Binding a mixed polar and apolar surface on a Flavobacterium protein

This site posed a problem of mixed chemistry: its helices and loops set hydrophobic side chains among acids, bases and hydroxyl groups. Covering such a surface means displacing water from polar groups, which is costly unless they find new partners. The target was an S-adenosylmethionine decarboxylase family protein from Flavobacterium, and the binder was an 83-residue helical minibinder. All structures and binding effects here were inferred by computation, not observed in experiments.

Target sequence: MDLPPYSPGLHKLVTLHVGEISKLTNSRGFVAVTNSILKKHELEKVGVAVHDFENESFTISYCLKESHICIHTWPEYNLLNLDVYLQDVEKVRAIIVDYIEYFEAEVIKDFEITR

Starting binder sequence: NKVVEAAEDKVEILIYDVIGLIQSLIRTIKKKAAAKKSGESTEGHIKEIKKTIGKIIKHSKKLAKAIIELQIARAIAAATGDN

Each mutant was made from the running best, initially the starting binder, and compared with it.

1. With glutamine in place of Tyr16, on the binder's first helix, the predicted binding verdict was favorable. Tyrosine had made a backbone hydrogen bond with target Asn26 and lain against Arg28, Gly29 and Ala32. Glutamine kept all but the Ala32 contact and added a hydrogen bond to Asn26. That bond plausibly outweighed the losses, which included a salt bridge from binder Lys55 to target Glu20. The edit was carried forward.

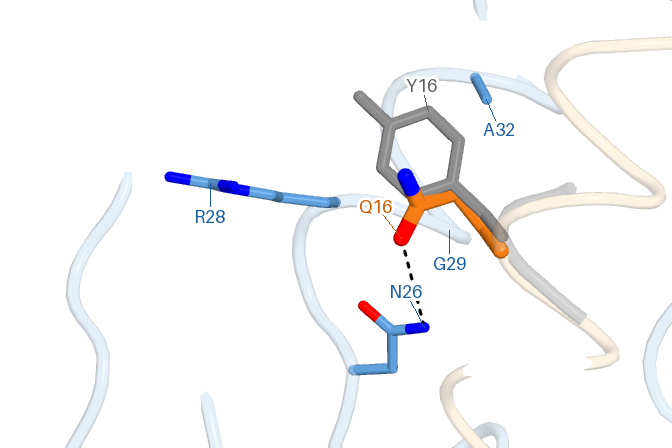
Glutamine in place of Tyr16, with the old side chain gray, the new one orange, and target Asn26, Arg28, Gly29 and Ala32 blue. The close-ups each come from a single predicted structure, whose polar contacts are dashed; the text counts only contacts that most of the models share.

2. Once serine stood in place of Leu21, on the first helix, the binder's hold was predicted to loosen sharply. Leucine had only grazed target Glu20 and Ser22, yet the mutant could not be placed reliably on the target. Such light contacts did not explain the loss, though serine's weaker preference for helices may have contributed. Leu21 stayed.

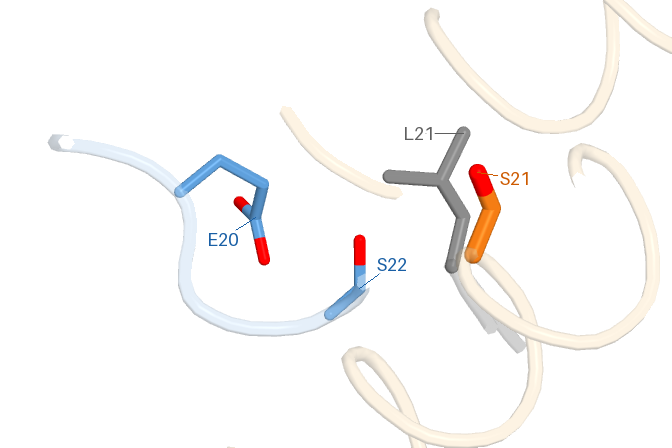
Serine in place of Leu21, beside target Glu20 and Ser22.

3. Relative to the running best, serine in place of Gln16 made a far poorer predicted binder. No dependable bound arrangement emerged. Serine can form hydrogen bonds, but it was probably too short to reproduce glutamine's bonding to target Asn26, or the contact with Arg28 and Gly29 that both glutamine and tyrosine had offered. Gln16 was kept.

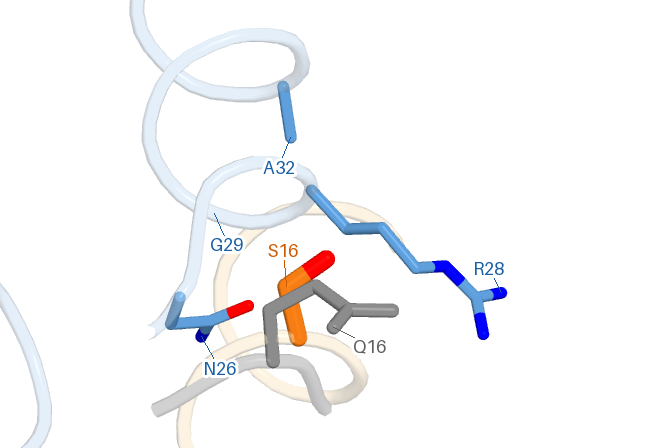
Serine in place of Gln16, with target Asn26, Arg28, Gly29 and Ala32.

4. For valine in place of Ser24 together with asparagine in place of Lys55, the computed verdict was strongly favorable. On the first helix, position 24 exchanged a hydrogen bond to target Glu20 for packing against Ile21 and Ser22. On the second, lysine had rested on target Glu20, whereas asparagine found no lasting contact. Valine's methyl groups suit an isoleucine neighbor, making that edit the likelier contributor, although this mutant could not separate the two. Both were carried forward.

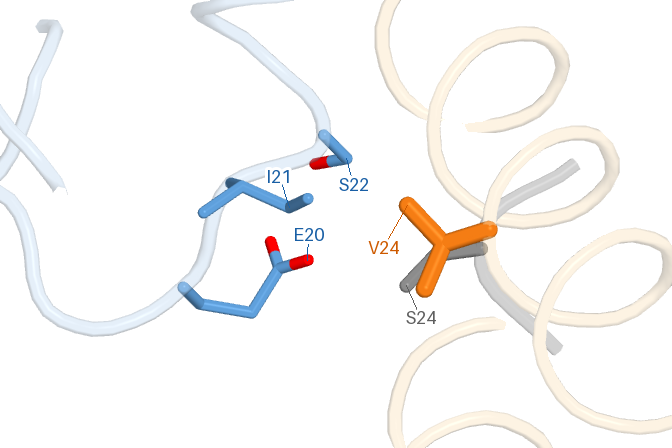
Valine in place of Ser24, with target Glu20, Ile21 and Ser22.

5. With histidine in place of Ile19, on the first helix, the hold on the target was expected to weaken greatly. Isoleucine had merely brushed target Asn26, and the mutant gave no trustworthy complex. The interface contacts offered little explanation; a polar ring might have disturbed the binder's own packing. The edit was dropped.

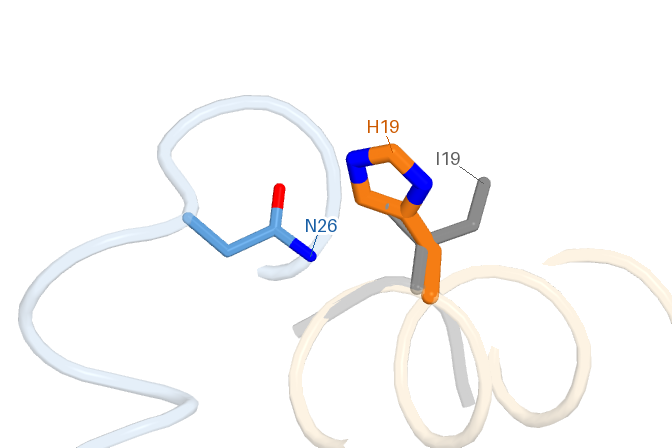
Histidine in place of Ile19, near target Asn26.

6. Against the running best, asparagine in place of Arg27, on the first helix, gave a poorer predicted binder. Arginine's salt bridge with target Glu56 became a hydrogen bond to the same residue. A short, neutral amide presumably could not match the attraction between a long, positive side chain and a carboxylate. Arg27 remained.

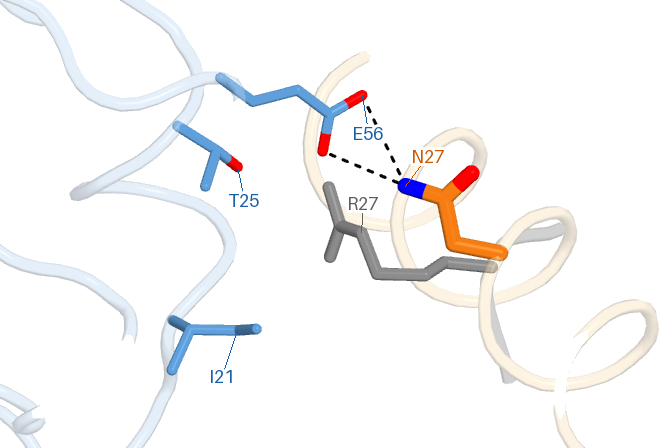
Asparagine in place of Arg27, with target Ile21, Thr25 and Glu56.

7. For leucine in place of Asp17 plus aspartate in place of Arg27, both on the first helix, the modelled verdict was strongly unfavorable. Asp17 had lightly touched target Lys23 and Tyr102, Arg27 had paired with target Glu56, and the mutant's position on the target was uncertain. An acid facing Glu56 would be expected to repel it, but the leucine could also have done harm. Neither edit was kept.

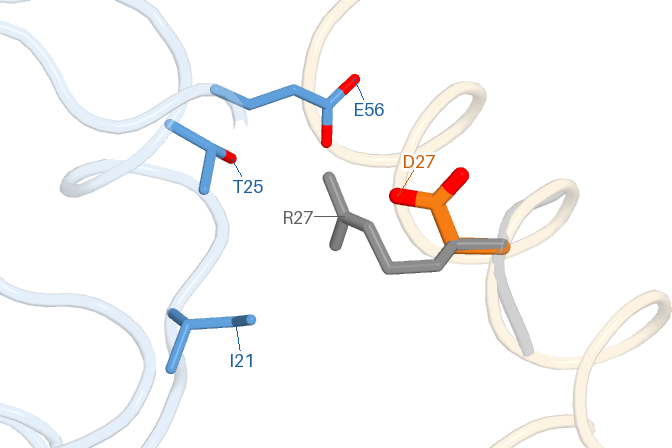
Aspartate in place of Arg27, with the mutant laid onto the earlier design's pose beside target Ile21, Thr25 and Glu56.

8. When asparagine stood in place of Asp9, on the first helix, the predicted hold loosened. Aspartate had packed against target Lys39 and formed a salt bridge with it, while asparagine only skimmed Ser36 and Lys39. Since the two side chains are similar in size, the missing charge was the likely cause. Binder Glu5 picked up a salt bridge with Lys39, apparently without making up the difference. Asp9 stayed.

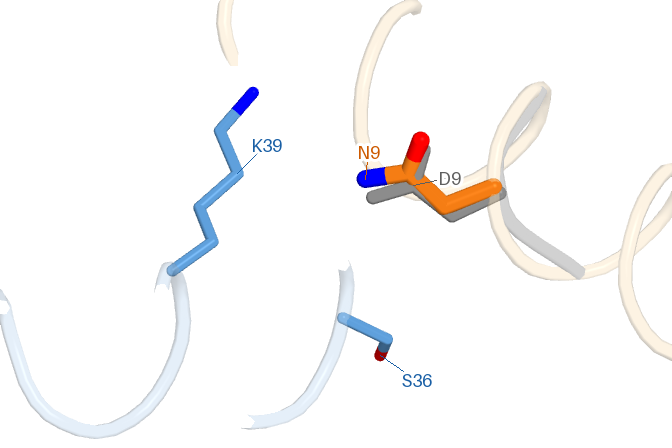
Asparagine in place of Asp9, with target Ser36 and Lys39.

9. Compared with the running best, threonine in place of Asp17 with isoleucine in place of Val24 made a much poorer binder in the prediction. No reliable complex was left to show what became of Asp17's light contact with target Lys23 and Tyr102, or of valine's packing against Ile21 and Ser22. The larger isoleucine may have crowded that patch, or the branched threonine may have suited the helix badly. Both edits were discarded.

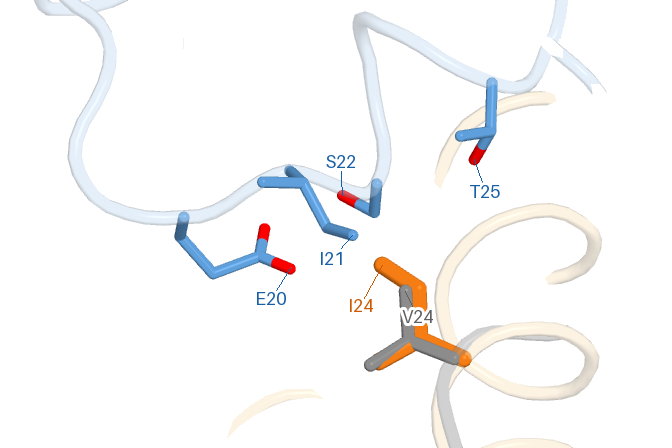
Isoleucine in place of Val24, with the mutant laid onto the earlier design's pose beside target Glu20, Ile21, Ser22 and Thr25.

10. For glutamate in place of Asp17, the predicted verdict was strongly unfavorable. Where aspartate had scarcely reached target Lys23 and Tyr102, the longer acid lay against Lys23 and formed a salt bridge with it. These contacts did not explain the result, a reminder that an added salt bridge need not improve a design. Asp17 was retained.

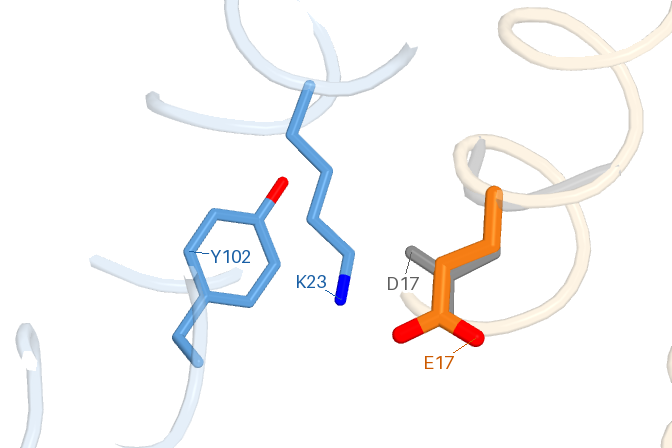
Glutamate in place of Asp17, with target Lys23 and Tyr102.

11. With threonine in place of Asp9, the binder's grip was computed to slacken greatly. Threonine rested against target Ser36 but lost the packing and salt bridge with Lys39. Beyond removing the charge, it branches close to the backbone, which helices tolerate poorly and which may have deepened the loss. The running best was unchanged.

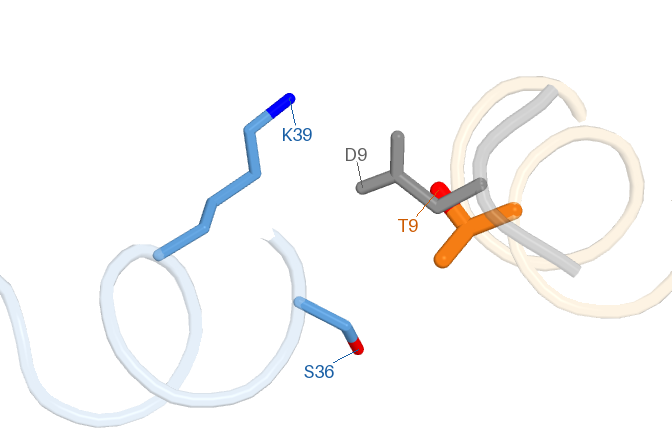
Threonine in place of Asp9, with target Ser36 and Lys39.

12. Relative to the running best, asparagine in place of Leu21 made a far better predicted binder. Leucine by then sat against target Ser22, and asparagine preserved that contact while hydrogen bonding to Glu20 and Ser22. An amide both donates and accepts hydrogen bonds, and its reach probably mattered too, since the shorter serine had fared badly in an earlier background. Elsewhere, binder Lys51 gained a hydrogen bond to the backbone of target Gly19, binder Arg27 settled against target Glu56, and binder Asp17 came near the similarly charged target Glu20. The edit was carried forward.

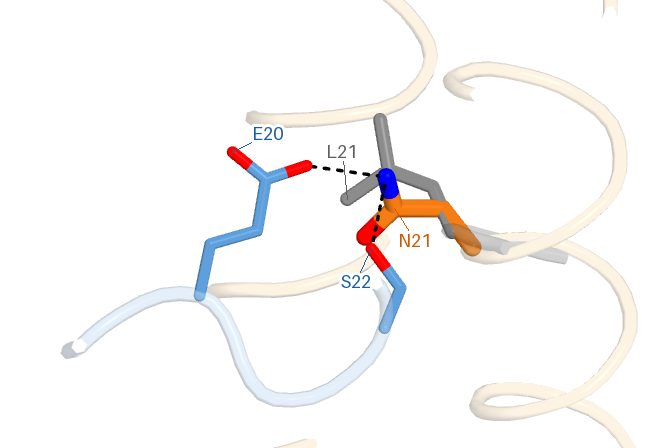
Asparagine in place of Leu21, with target Glu20 and Ser22.

13. For glutamate in place of Asp9, the computed verdict was unfavorable. Glutamate kept both the salt bridge with target Lys39 and the packing against Ser36, and it added a hydrogen bond to Ser36. The contacts alone did not account for the decline, although ordering a longer, more flexible side chain may have carried a cost. The edit was set aside.

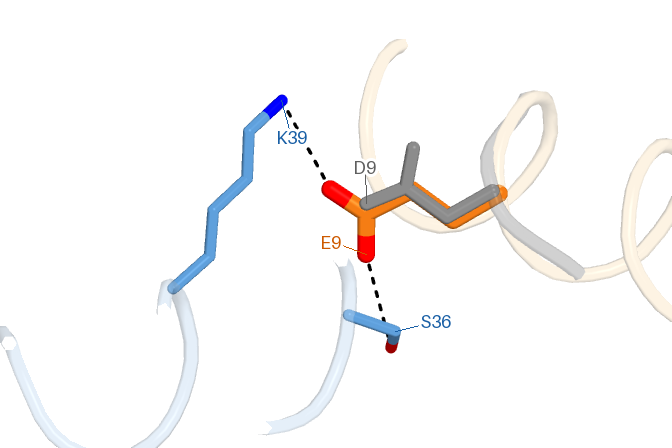
Glutamate in place of Asp9, with target Ser36 and Lys39.

14. Once glycine stood in place of Asp17, the hold was predicted to loosen. Aspartate had sat close to the negative charge of target Glu20, while glycine made no persistent contact. Relieving that repulsion might have helped, so the cause perhaps lay within the binder, as glycine tends to destabilize helices. Asp17 stayed.

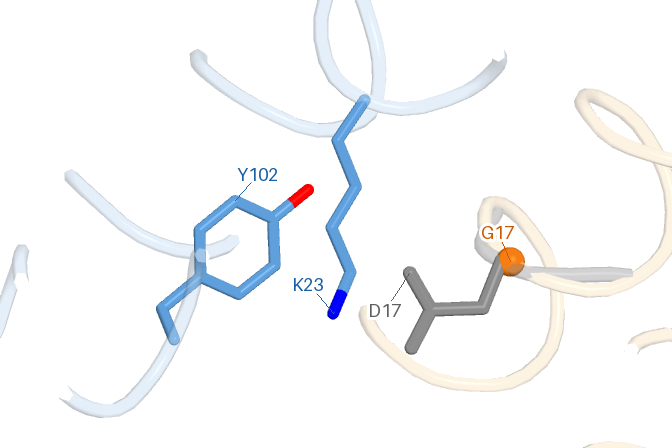
Glycine in place of Asp17, with target Lys23 and Tyr102.

15. Set against the running best, tyrosine in place of Glu5 with leucine in place of Asn21 gave a far poorer modelled binder. Early in the first helix, Glu5 had just brushed target Lys39, and tyrosine found no regular partner. Leucine still touched target Ser22 but lacked the hydrogen bonds to Glu20 and Ser22. Binder Lys51 also lost its bond to target Gly19, and binder Asp17 and Asn55 no longer sat close to Glu20. Undoing the gain of mutant 12 probably explained much of this, though tyrosine's share was unknown. Neither edit was kept.

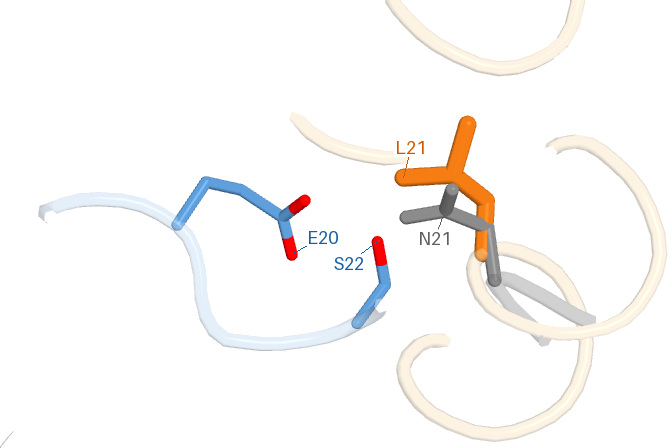
Leucine in place of Asn21, with target Glu20 and Ser22.

16. For serine in place of Asp9, the predicted verdict was unfavorable. Serine made only glancing contact with target Ser36, and the salt bridge with Lys39 disappeared. As with asparagine and threonine, a neutral side chain seemed a poor substitute for the acid. Asp9 remained.

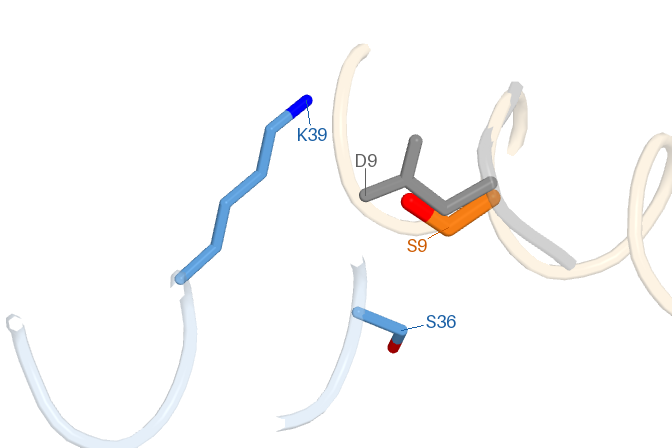
Serine in place of Asp9, with target Ser36 and Lys39.

17. With serine in place of Val24, the binder's hold was expected to loosen sharply. Packing against target Ile21 and Ser22 dwindled to a light touch. Target Glu20 also lost its contact with binder Asn55, its hydrogen bond with binder His59 and its closeness to binder Asp17. Because Asn55 was still present, this mutant isolated the valine and suggested that its packing helped seat the surrounding interface. Val24 was retained.

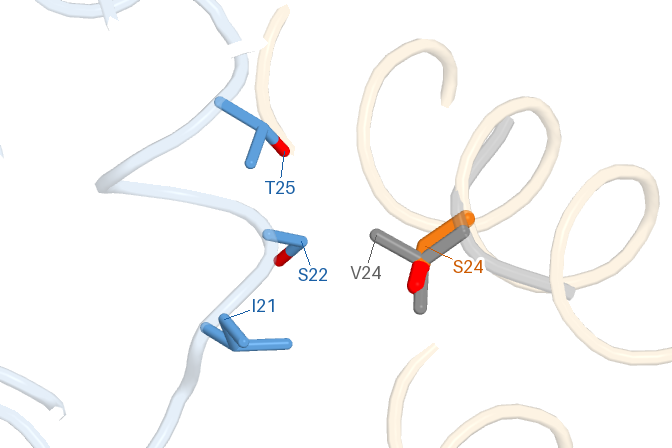
Serine in place of Val24, with target Ile21, Ser22 and Thr25.

The best design overall was mutant 12, which differed from the start by Gln16, Asn21, Val24 and Asn55. It was predicted to bind far better than the starting binder, and its interface was modelled with confidence.

Final binder sequence: NKVVEAAEDKVEILIQDVIGNIQVLIRTIKKKAAAKKSGESTEGHIKEIKKTIGNIIKHSKKLAKAIIELQIARAIAAATGDN

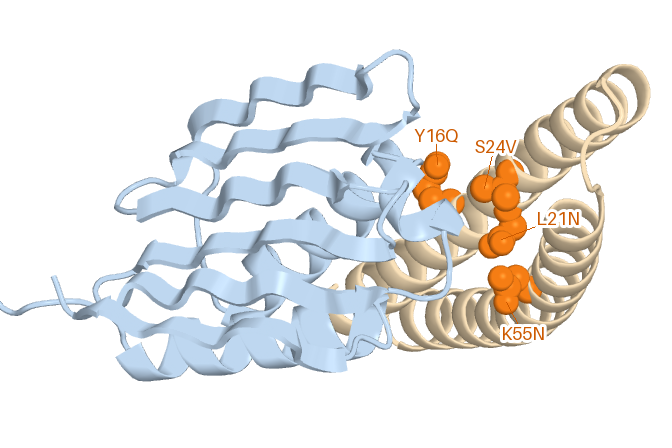
The whole final complex, with the target pale blue, the binder pale orange and the side chains that differ from the start as orange spheres.

Taken together, the predictions favored a first helix that matched the target patch by patch. It needed a short acid at position 9 for target Lys39, a long amide at 16 for Asn26, a shorter amide at 21 for Glu20 and Ser22, a compact hydrophobic side chain at 24 for Ile21 and Ser22, and a long positive one at 27 for Glu56.

Other contacts appeared in the final model without being tested individually. Binder Ile13 covered target Ala32, Val33 and Tyr102. On the binder's second helix, Lys51 bonded to target Gly19, Asn55 and His59 met target Glu20, and Lys58 paired with target Glu104.

The predictions also favored leaving binder Asp17 and Ile19 alone, despite their unimpressive contacts. They argued against serine at positions 16, 21 and 24, against removing the charge at 9 or 27, and against lengthening the aspartate at 9 or 17, even when that added a contact.